# Shaping a nanobody against RraB

Our target is RraB from Gracilimonas, an inhibitor of ribonuclease E. The site combines a helical face, bearing acidic and hydrophobic side chains, with neighbouring strands whose backbone is open to hydrogen bonding.

Here is the target: MSRPKEIDAKVVEHIIRFGGDIDKEKPVDFFFYFPTEYAASQVEVKLLNLGFSTDLHYLDKNKKWSLSANKIMKISTDRIYELGLWFNKIAEEQGGEYDGWGAPI

And here is our starting nanobody: QVQLVESGGGLVQAGGSLRLSCVVSGSISNVKLMGWYRQAPGKQRELVAAIYSRGRAIYVDSVKGRFTISKDNAKKTVYLQMNSLKPEDTADYFCNLQYKGPTNEQVWGQGTQVTVSS

The two are predicted to dock like this:
């Protein structure tokens, strides 16, 4: 299920409203969940090719693999939305999900 | 300050093997990930294999089962054992280090050429 662009816009607006400088590059985190380590690693390869740093760990209580990706980048609603569409696609191809993003203010 | 020196490339017939080495000048204590990338003429550089400091290895599907990444921390060296080589493996191979921390700092080697003839 695709992620509404309005959610991304509200997060960007929040950063601006509380004094964040969106012209600066920021560490941006993106979050994924997968049913298997193999599925996560397939997405991990793609993220590494795009210059992301990755971290993978198992969540016992959820019985899922949590993959996070981090990259220093400028934030814009359009960029985040376009990345999110692609992240949804590559996660779903592996039976997983893209769960959103975060960045500091 | 940190430099990466690749070696072990060359010309080999299809089905053959090569072992690439990447020697790190400097400290590796803050390195999160060591990897090999390749770039064929006219194509984008792609990840081939990577190994986390704790030992977990990742491979692109096209090399899985044929290539093995390993490291020797005492020698500050990362290796790529390439078996059952195919002409499509022909590329420049580059060593890469990714450092811990929020800056996602990376260092690249100069590359070593691998040519696989049919």
């Amino acid at each position: 299920m695709s992620r509404p662009k309005e959610i991304d816009a509200k997060v960007v607006e929040h950063i601006i409203r509380f004094g964040g400088d969106i012209d600066k590059e920021k560490p941006v985190d993106f979050f994924f969940y997968f049913p298997t380590e193999y599925a996560a690693s397939q997405v991990e390869v793609k993220l590494l090719n795009l210059g992301f740093s990755t971290d993978l760990h198992y969540l016992d209580k959820n019985k899922k693999w949590s993959l996070s990706a981090n990259k220093i980048m400028k934030i814009s609603t359009d960029r985040i939305y376009e990345l999110g569409l692609w992240f949804n696609k590559i996660a779903e191809e592996q039976g997983g999900e893209y769960d959103g993003w975060g960045a500091p203010i | 300050q940190v430099q990466l020196v690749e070696s072990g490339g060359g010309l080999v017939q299809a089905g053959g093997s090569l072992r690439l080495s990447c020697v790190v000048s400097g400290s590796i204590s803050n390195v999160k990930l060591m990897g090999w990338y390749r770039q064929a003429p006219g194509k984008q550089r792609e990840l081939v294999a990577a190994i986390y400091s704790r030992g977990r290895a990742i491979y692109v599907d096209s090399v899985k089962g044929r290539f093995t990444i390993s490291k020797d921390n005492a020698k500050k060296t990362v290796y790529l054992q390439m078996n059952s080589l195919k002409p499509e493996d022909t590329a420049d191979y580059f060593c890469n280090l990714q450092y811990k921390g929020p800056t996602n700092e990376q260092v690249w080697g100069q590359g070593t050429q691998v040519t696989v003839s049919s």

We number each chain sequentially, without an antibody scheme. The structures are models, and every effect on binding is an estimate that no experiment has tested. Each trial mutates the best nanobody so far, which we call the parent.

## 1. Arg56→Asp

We begin in CDR2 with Arg56→Asp. The arginine forms a salt bridge with target Glu44 and rests against target Leu56. Predicted binding hardly changes, so we keep the parent. Aspartate finds no lasting partner, but binder Tyr52, Arg54 and Gln98 gain contacts, which may compensate.

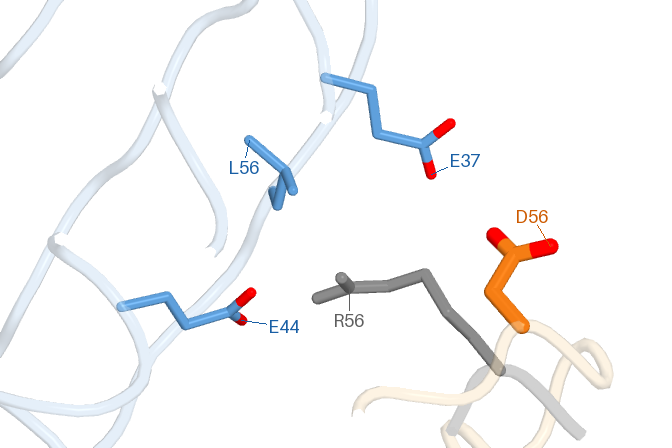
Arg56→Asp near target Glu37, Glu44 and Leu56, with the old side chain gray, the new one orange and target residues blue. Each close-up shows one of several predicted models, with close polar atoms joined by dashes; some don't hold up in repeat predictions, and the text doesn't count them.

## 2. Asn104→Asp

In CDR3, Asn104→Asp changes a residue that hydrogen-bonds to the target's Gly51 backbone and touches its Ser53. The variant ties with the parent in silico and is set aside. Aspartate instead contacts target Ile72 and bonds to its backbone, apparently an even exchange.

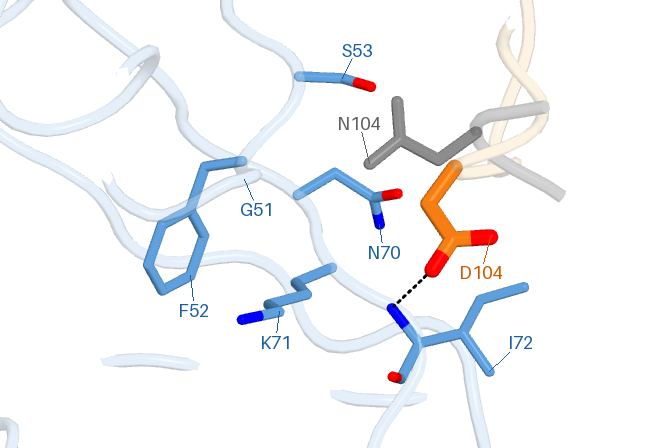
Asn104→Asp beside target Gly51, Ser53 and Ile72.

## 3. Tyr59→Ile

Tyr59→Ile replaces a CDR2 ring that only grazes target Val45. This is a better predicted binder and becomes the parent. Isoleucine makes no persistent target contact. Elsewhere, binder Arg54 gains a salt bridge to target Asp55, while binder Asp61 loses its hydrogen bond to target Gln42. The benefit may be indirect.

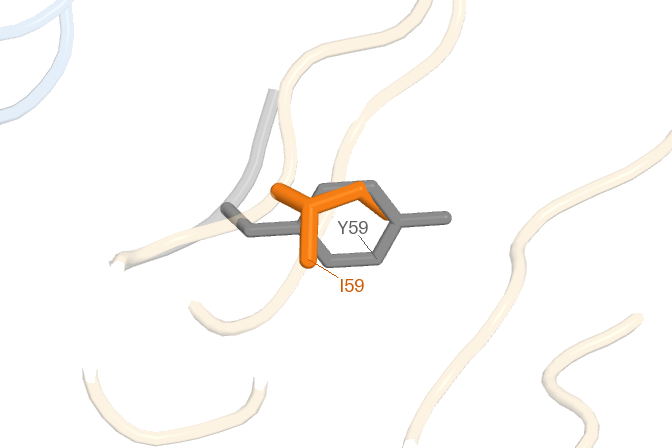
Tyr59→Ile, with no target residue near enough to draw.

## 4. Leu33→Gln

Now to CDR1, where Leu33→Gln alters a side chain lying against target Leu48. It is expected neither to help nor to hurt, and leucine stays. Glutamine hydrogen-bonds to target Thr54, perhaps trading a hydrophobic contact for a polar one of similar worth.

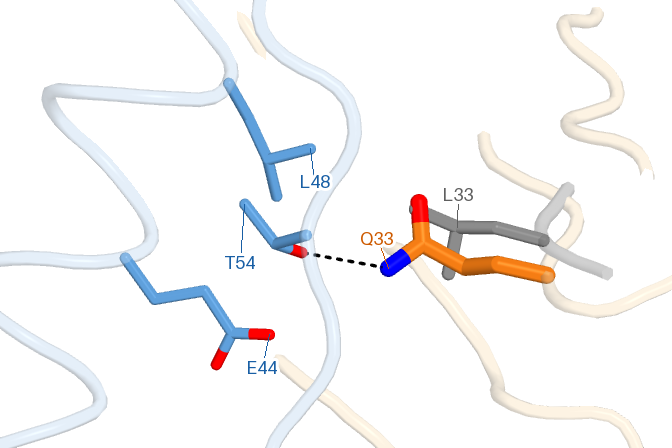
Leu33→Gln among target Glu44, Leu48 and Thr54.

## 5. Arg54→Met

Arg54→Met removes a CDR2 charge that pairs with target Asp55 and hydrogen-bonds to the target's Leu56 backbone. The prediction stays level, and the parent stands. Methionine holds no stable contact, suggesting that the arginine's bonds add little net benefit, as often happens when water competes.

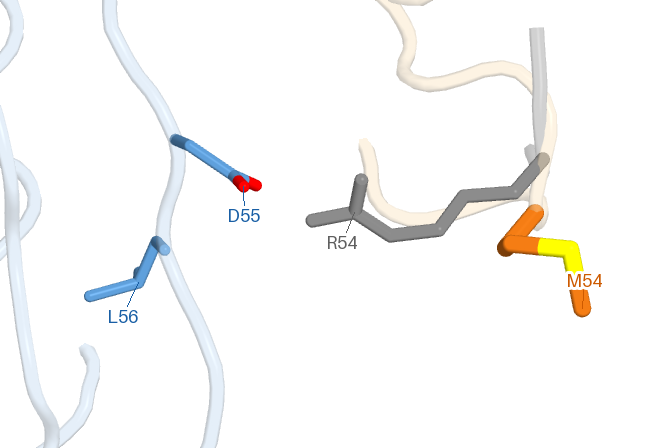
Arg54→Met opposite target Asp55 and Leu56.

## 6. Asn104→Leu

Next comes Asn104→Leu. In this parent, the asparagine touches target Ser53 and Lys71 and bonds to that serine's backbone. The mutation is predicted to improve binding, and we carry it forward. Leucine settles against target Pro27, Asn70, Lys71 and Ile72, where covering the nonpolar proline and isoleucine plausibly repays the lost hydrogen bond.

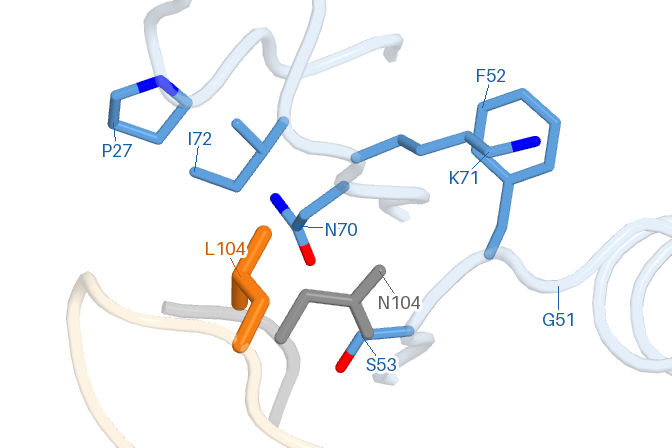
Asn104→Leu with target Pro27, Ser53, Asn70, Lys71 and Ile72.

## 7. Arg56→Asn

With Arg56→Asn we return to an arginine that now bridges target Glu37 and Glu44 while touching target Leu56. The variant underperforms in silico and is dropped. Asparagine only brushes target Glu37, though binder Tyr52 gains contacts. Lost charge pairing may be the cost, but aspartate was tolerated earlier, so the arginine's value seems to depend on the parent.

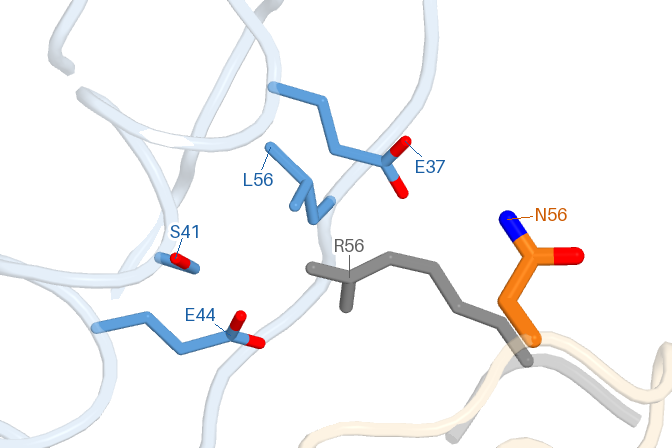
Arg56→Asn near target Glu37, Glu44 and Leu56.

## 8. Tyr52→Arg + Arg56→Ile

Consider a CDR2 pair, Tyr52→Arg + Arg56→Ile. The tyrosine hydrogen-bonds to target Glu44 and Thr54 and lies along target Thr54 and Asp55; the arginine holds the bridges we just saw. The result is a poorer predicted binder, so we discard it.

Binder Arg52 takes over the glutamates and Ile56 touches target Glu37. However, the tyrosine's strand contacts vanish, as does binder Lys32's bond to the target's Thr54 backbone. Relocating the charge seems insufficient, though this trial cannot apportion blame.

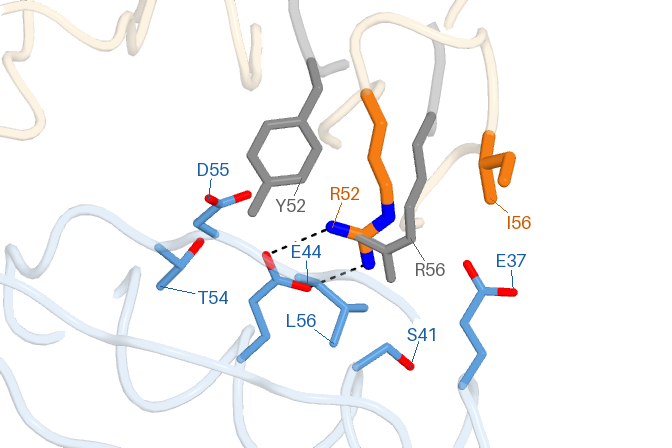
Tyr52→Arg + Arg56→Ile facing target Glu37, Glu44, Thr54 and Asp55.

## 9. Leu104→Arg

Leu104→Arg puts a charge where leucine meets target Pro27, Asn70, Lys71 and Ile72. This is expected to hurt, and we retain the parent. Arginine gains a salt bridge to target Asp29 and a hydrogen bond to target Asn70, but leaves the proline and lysine. Shedding water beside a partly nonpolar patch may cost more than those bonds return.

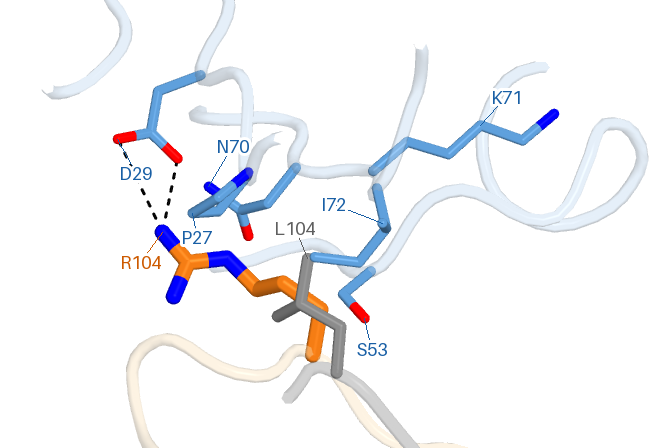
Leu104→Arg beside target Pro27, Asp29, Asn70 and Ile72.

## 10. Tyr52→Arg

Here Tyr52→Arg comes alone, replacing the ring that engages target Glu44, Thr54 and Asp55. It is predicted to impair binding, so tyrosine remains. The new arginine pairs with target Glu44, but binder Arg56 loses that same bridge, and binder Lys32 and Arg54 lose strand contacts. Tyrosine probably suits this spot because it spans helix and strand without competing for the charge.

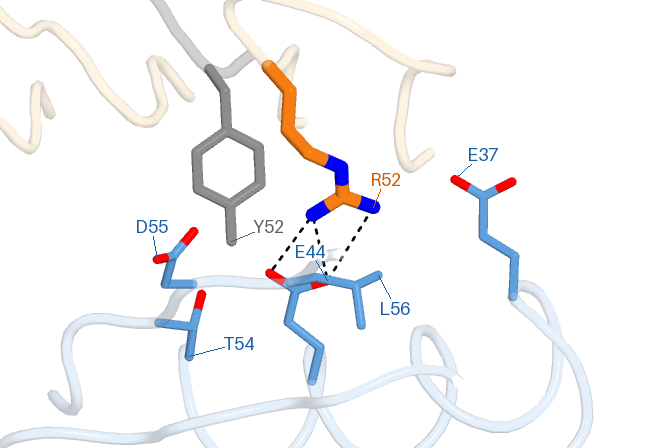
Tyr52→Arg with target Glu44, Thr54, Asp55 and Leu56.

## 11. Gln98→His + Leu104→Gly

Back in CDR3, we have Gln98→His + Leu104→Gly. Glutamine hydrogen-bonds to target Ser53 and the target's Phe52 backbone, while leucine covers the patch around target Pro27 and Ile72. The pair outperforms the parent in silico, and both mutations go forward.

Histidine keeps the serine bond, and glycine scarcely reaches the target. But notice the neighbours: the backbones of binder Gly101 and Pro102 now bond to target Asn70, and binder Thr103 meets target Ile72. Glycine's flexibility may let the loop resettle, although neither mutation can be credited alone.

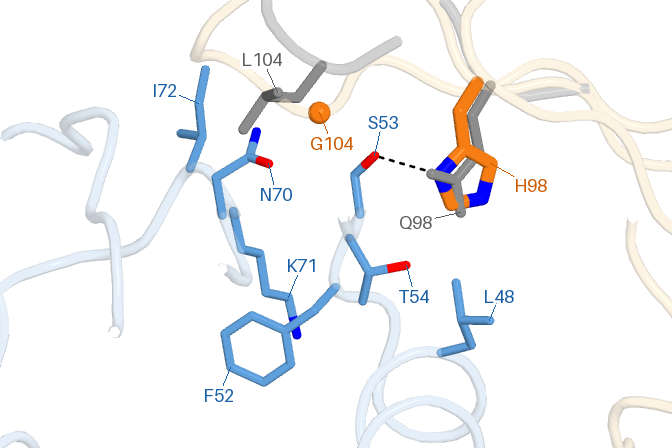
Gln98→His + Leu104→Gly near target Phe52, Ser53, Asn70 and Ile72.

## 12. Arg54→Ser + Arg56→Tyr

Arg54→Ser + Arg56→Tyr replaces both CDR2 arginines, the first paired with target Asp55, the second with target Glu37 and Glu44. We get a far poorer predicted binder and leave it behind. The nanobody cannot be placed reliably, so there are no new contacts to read. Losing both charges against an acidic surface is a plausible cause, as is tyrosine's bulk.

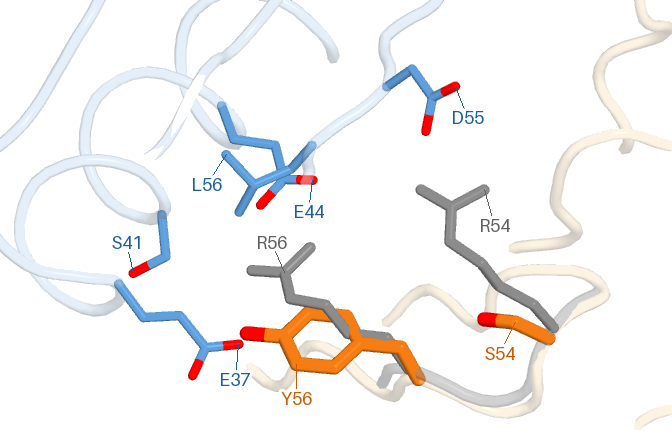
Arg54→Ser + Arg56→Tyr laid onto the parent's pose, near target Glu37, Glu44 and Asp55.

## 13. Thr103→Tyr + Gly104→Leu

Thr103→Tyr + Gly104→Leu enlarges adjacent CDR3 residues. Threonine sits against target Ile72, and glycine skims target Ser53 and Asn70. Predicted binding is much the same, so the parent continues. Tyrosine reaches target Pro27, leucine finds no steady partner, and the loop's backbone bonds to target Asn70 disappear. Gain and loss may cancel.

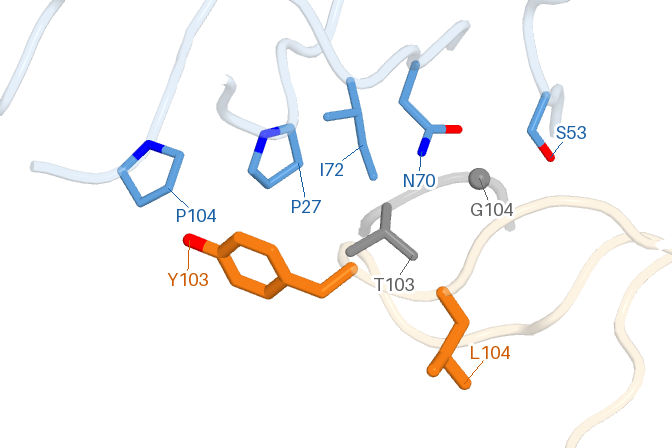
Thr103→Tyr + Gly104→Leu around target Pro27, Ser53, Asn70 and Ile72.

## 14. Arg54→Asn

Arg54→Asn shortens the side chain that bonds to the target's Asp55 and Leu56 backbone. In silico it is a draw, and arginine stays. Asparagine makes no lasting contact, but binder Lys32 picks up the salt bridge. As with methionine, this arginine looks dispensable on its own.

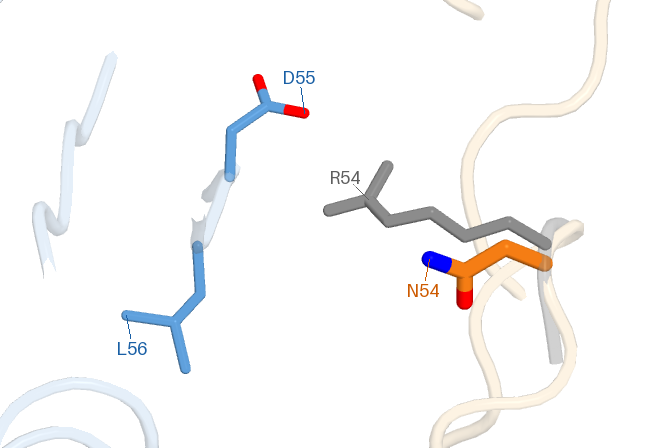
Arg54→Asn opposite target Asp55 and Leu56.

## 15. Thr103→Gln

Thr103→Gln lengthens the CDR3 residue resting on target Ile72. No real change in binding is expected, and we keep threonine. Glutamine lightly brushes target Pro27, Asn70 and Ile72, while binder Gly101 loses its backbone bond. Together with the tyrosine variant, this suggests a tolerant position.

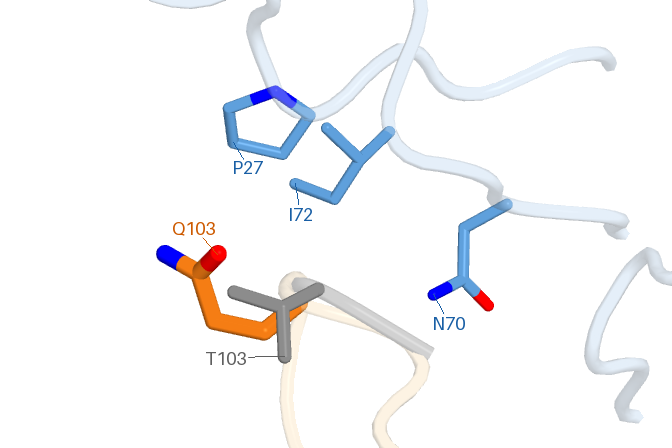
Thr103→Gln beside target Pro27, Asn70 and Ile72.

## 16. Ile58→Gly

Ile58→Gly removes a CDR2 side chain that leans on target Glu44. The variant underperforms badly in silico and is not kept. No trustworthy binding arrangement emerges. So modest a contact hardly explains the drop; isoleucine may also fill space at the interface or stiffen the binder's own backbone.

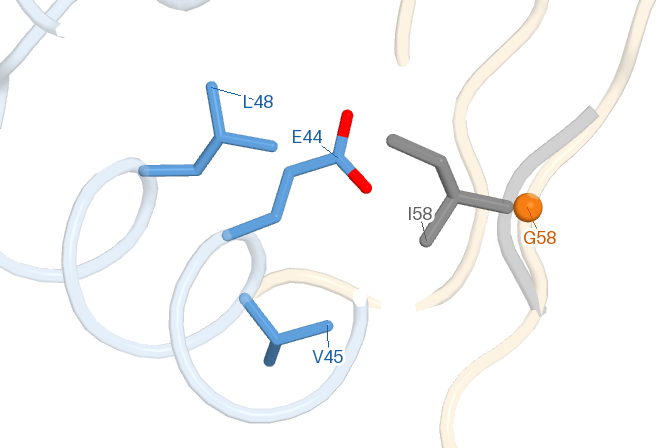
Ile58→Gly laid onto the parent's pose, near target Glu44, Val45 and Leu48.

## 17. Gly101→Leu

Gly101→Leu adds a side chain where the CDR3 backbone bonds to target Asn70. Binding is predicted to suffer, so glycine remains. Leucine touches that asparagine, but the backbone bonds from binder positions 101 and 102 go, along with binder Thr103's contact with target Ile72. The loop probably needs glycine's small size or flexibility here.

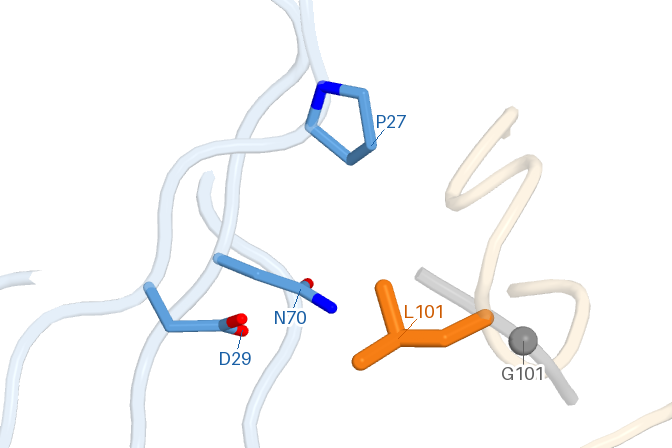
Gly101→Leu near target Pro27, Asp29 and Asn70.

## What this target wants

The overall best carries Tyr59→Ile + Gln98→His + Asn104→Gly. It is a far better predicted binder than the start, with a confidently modelled interface.

Here is its sequence: QVQLVESGGGLVQAGGSLRLSCVVSGSISNVKLMGWYRQAPGKQRELVAAIYSRGRAIIVDSVKGRFTISKDNAKKTVYLQMNSLKPEDTADYFCNLHYKGPTGEQVWGQGTQVTVSS

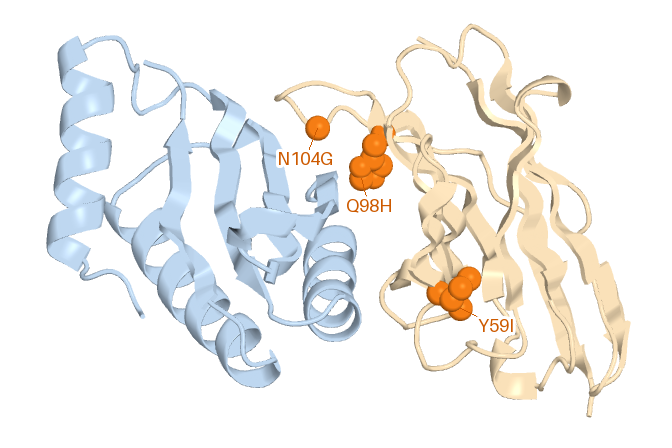
The final complex, with the target pale blue, the binder pale orange and side chains that differ from the start as orange spheres.

In CDR2, the predictions favor tyrosine at 52 spanning target Glu44 and Thr54, arginine at 56 facing target Glu37 and Glu44, and isoleucine's bulk at 58. They also prefer isoleucine to tyrosine at 59. Binder Lys32 bonds to the target's strand, and framework Leu47 covers target Val45 and Leu48, though neither was varied.

In CDR3, they favor histidine at 98 against target Ser53 together with glycine at 104, and glycine at 101, with the loop's backbone meeting target Asn70. Binder positions 33, 54 and 103 appear more forgiving.

The predictions argue against arginine at binder positions 52 or 104, glycine at 58, leucine at 101, and replacing both CDR2 arginines together. On this surface, weigh any new salt bridge against the contacts it displaces.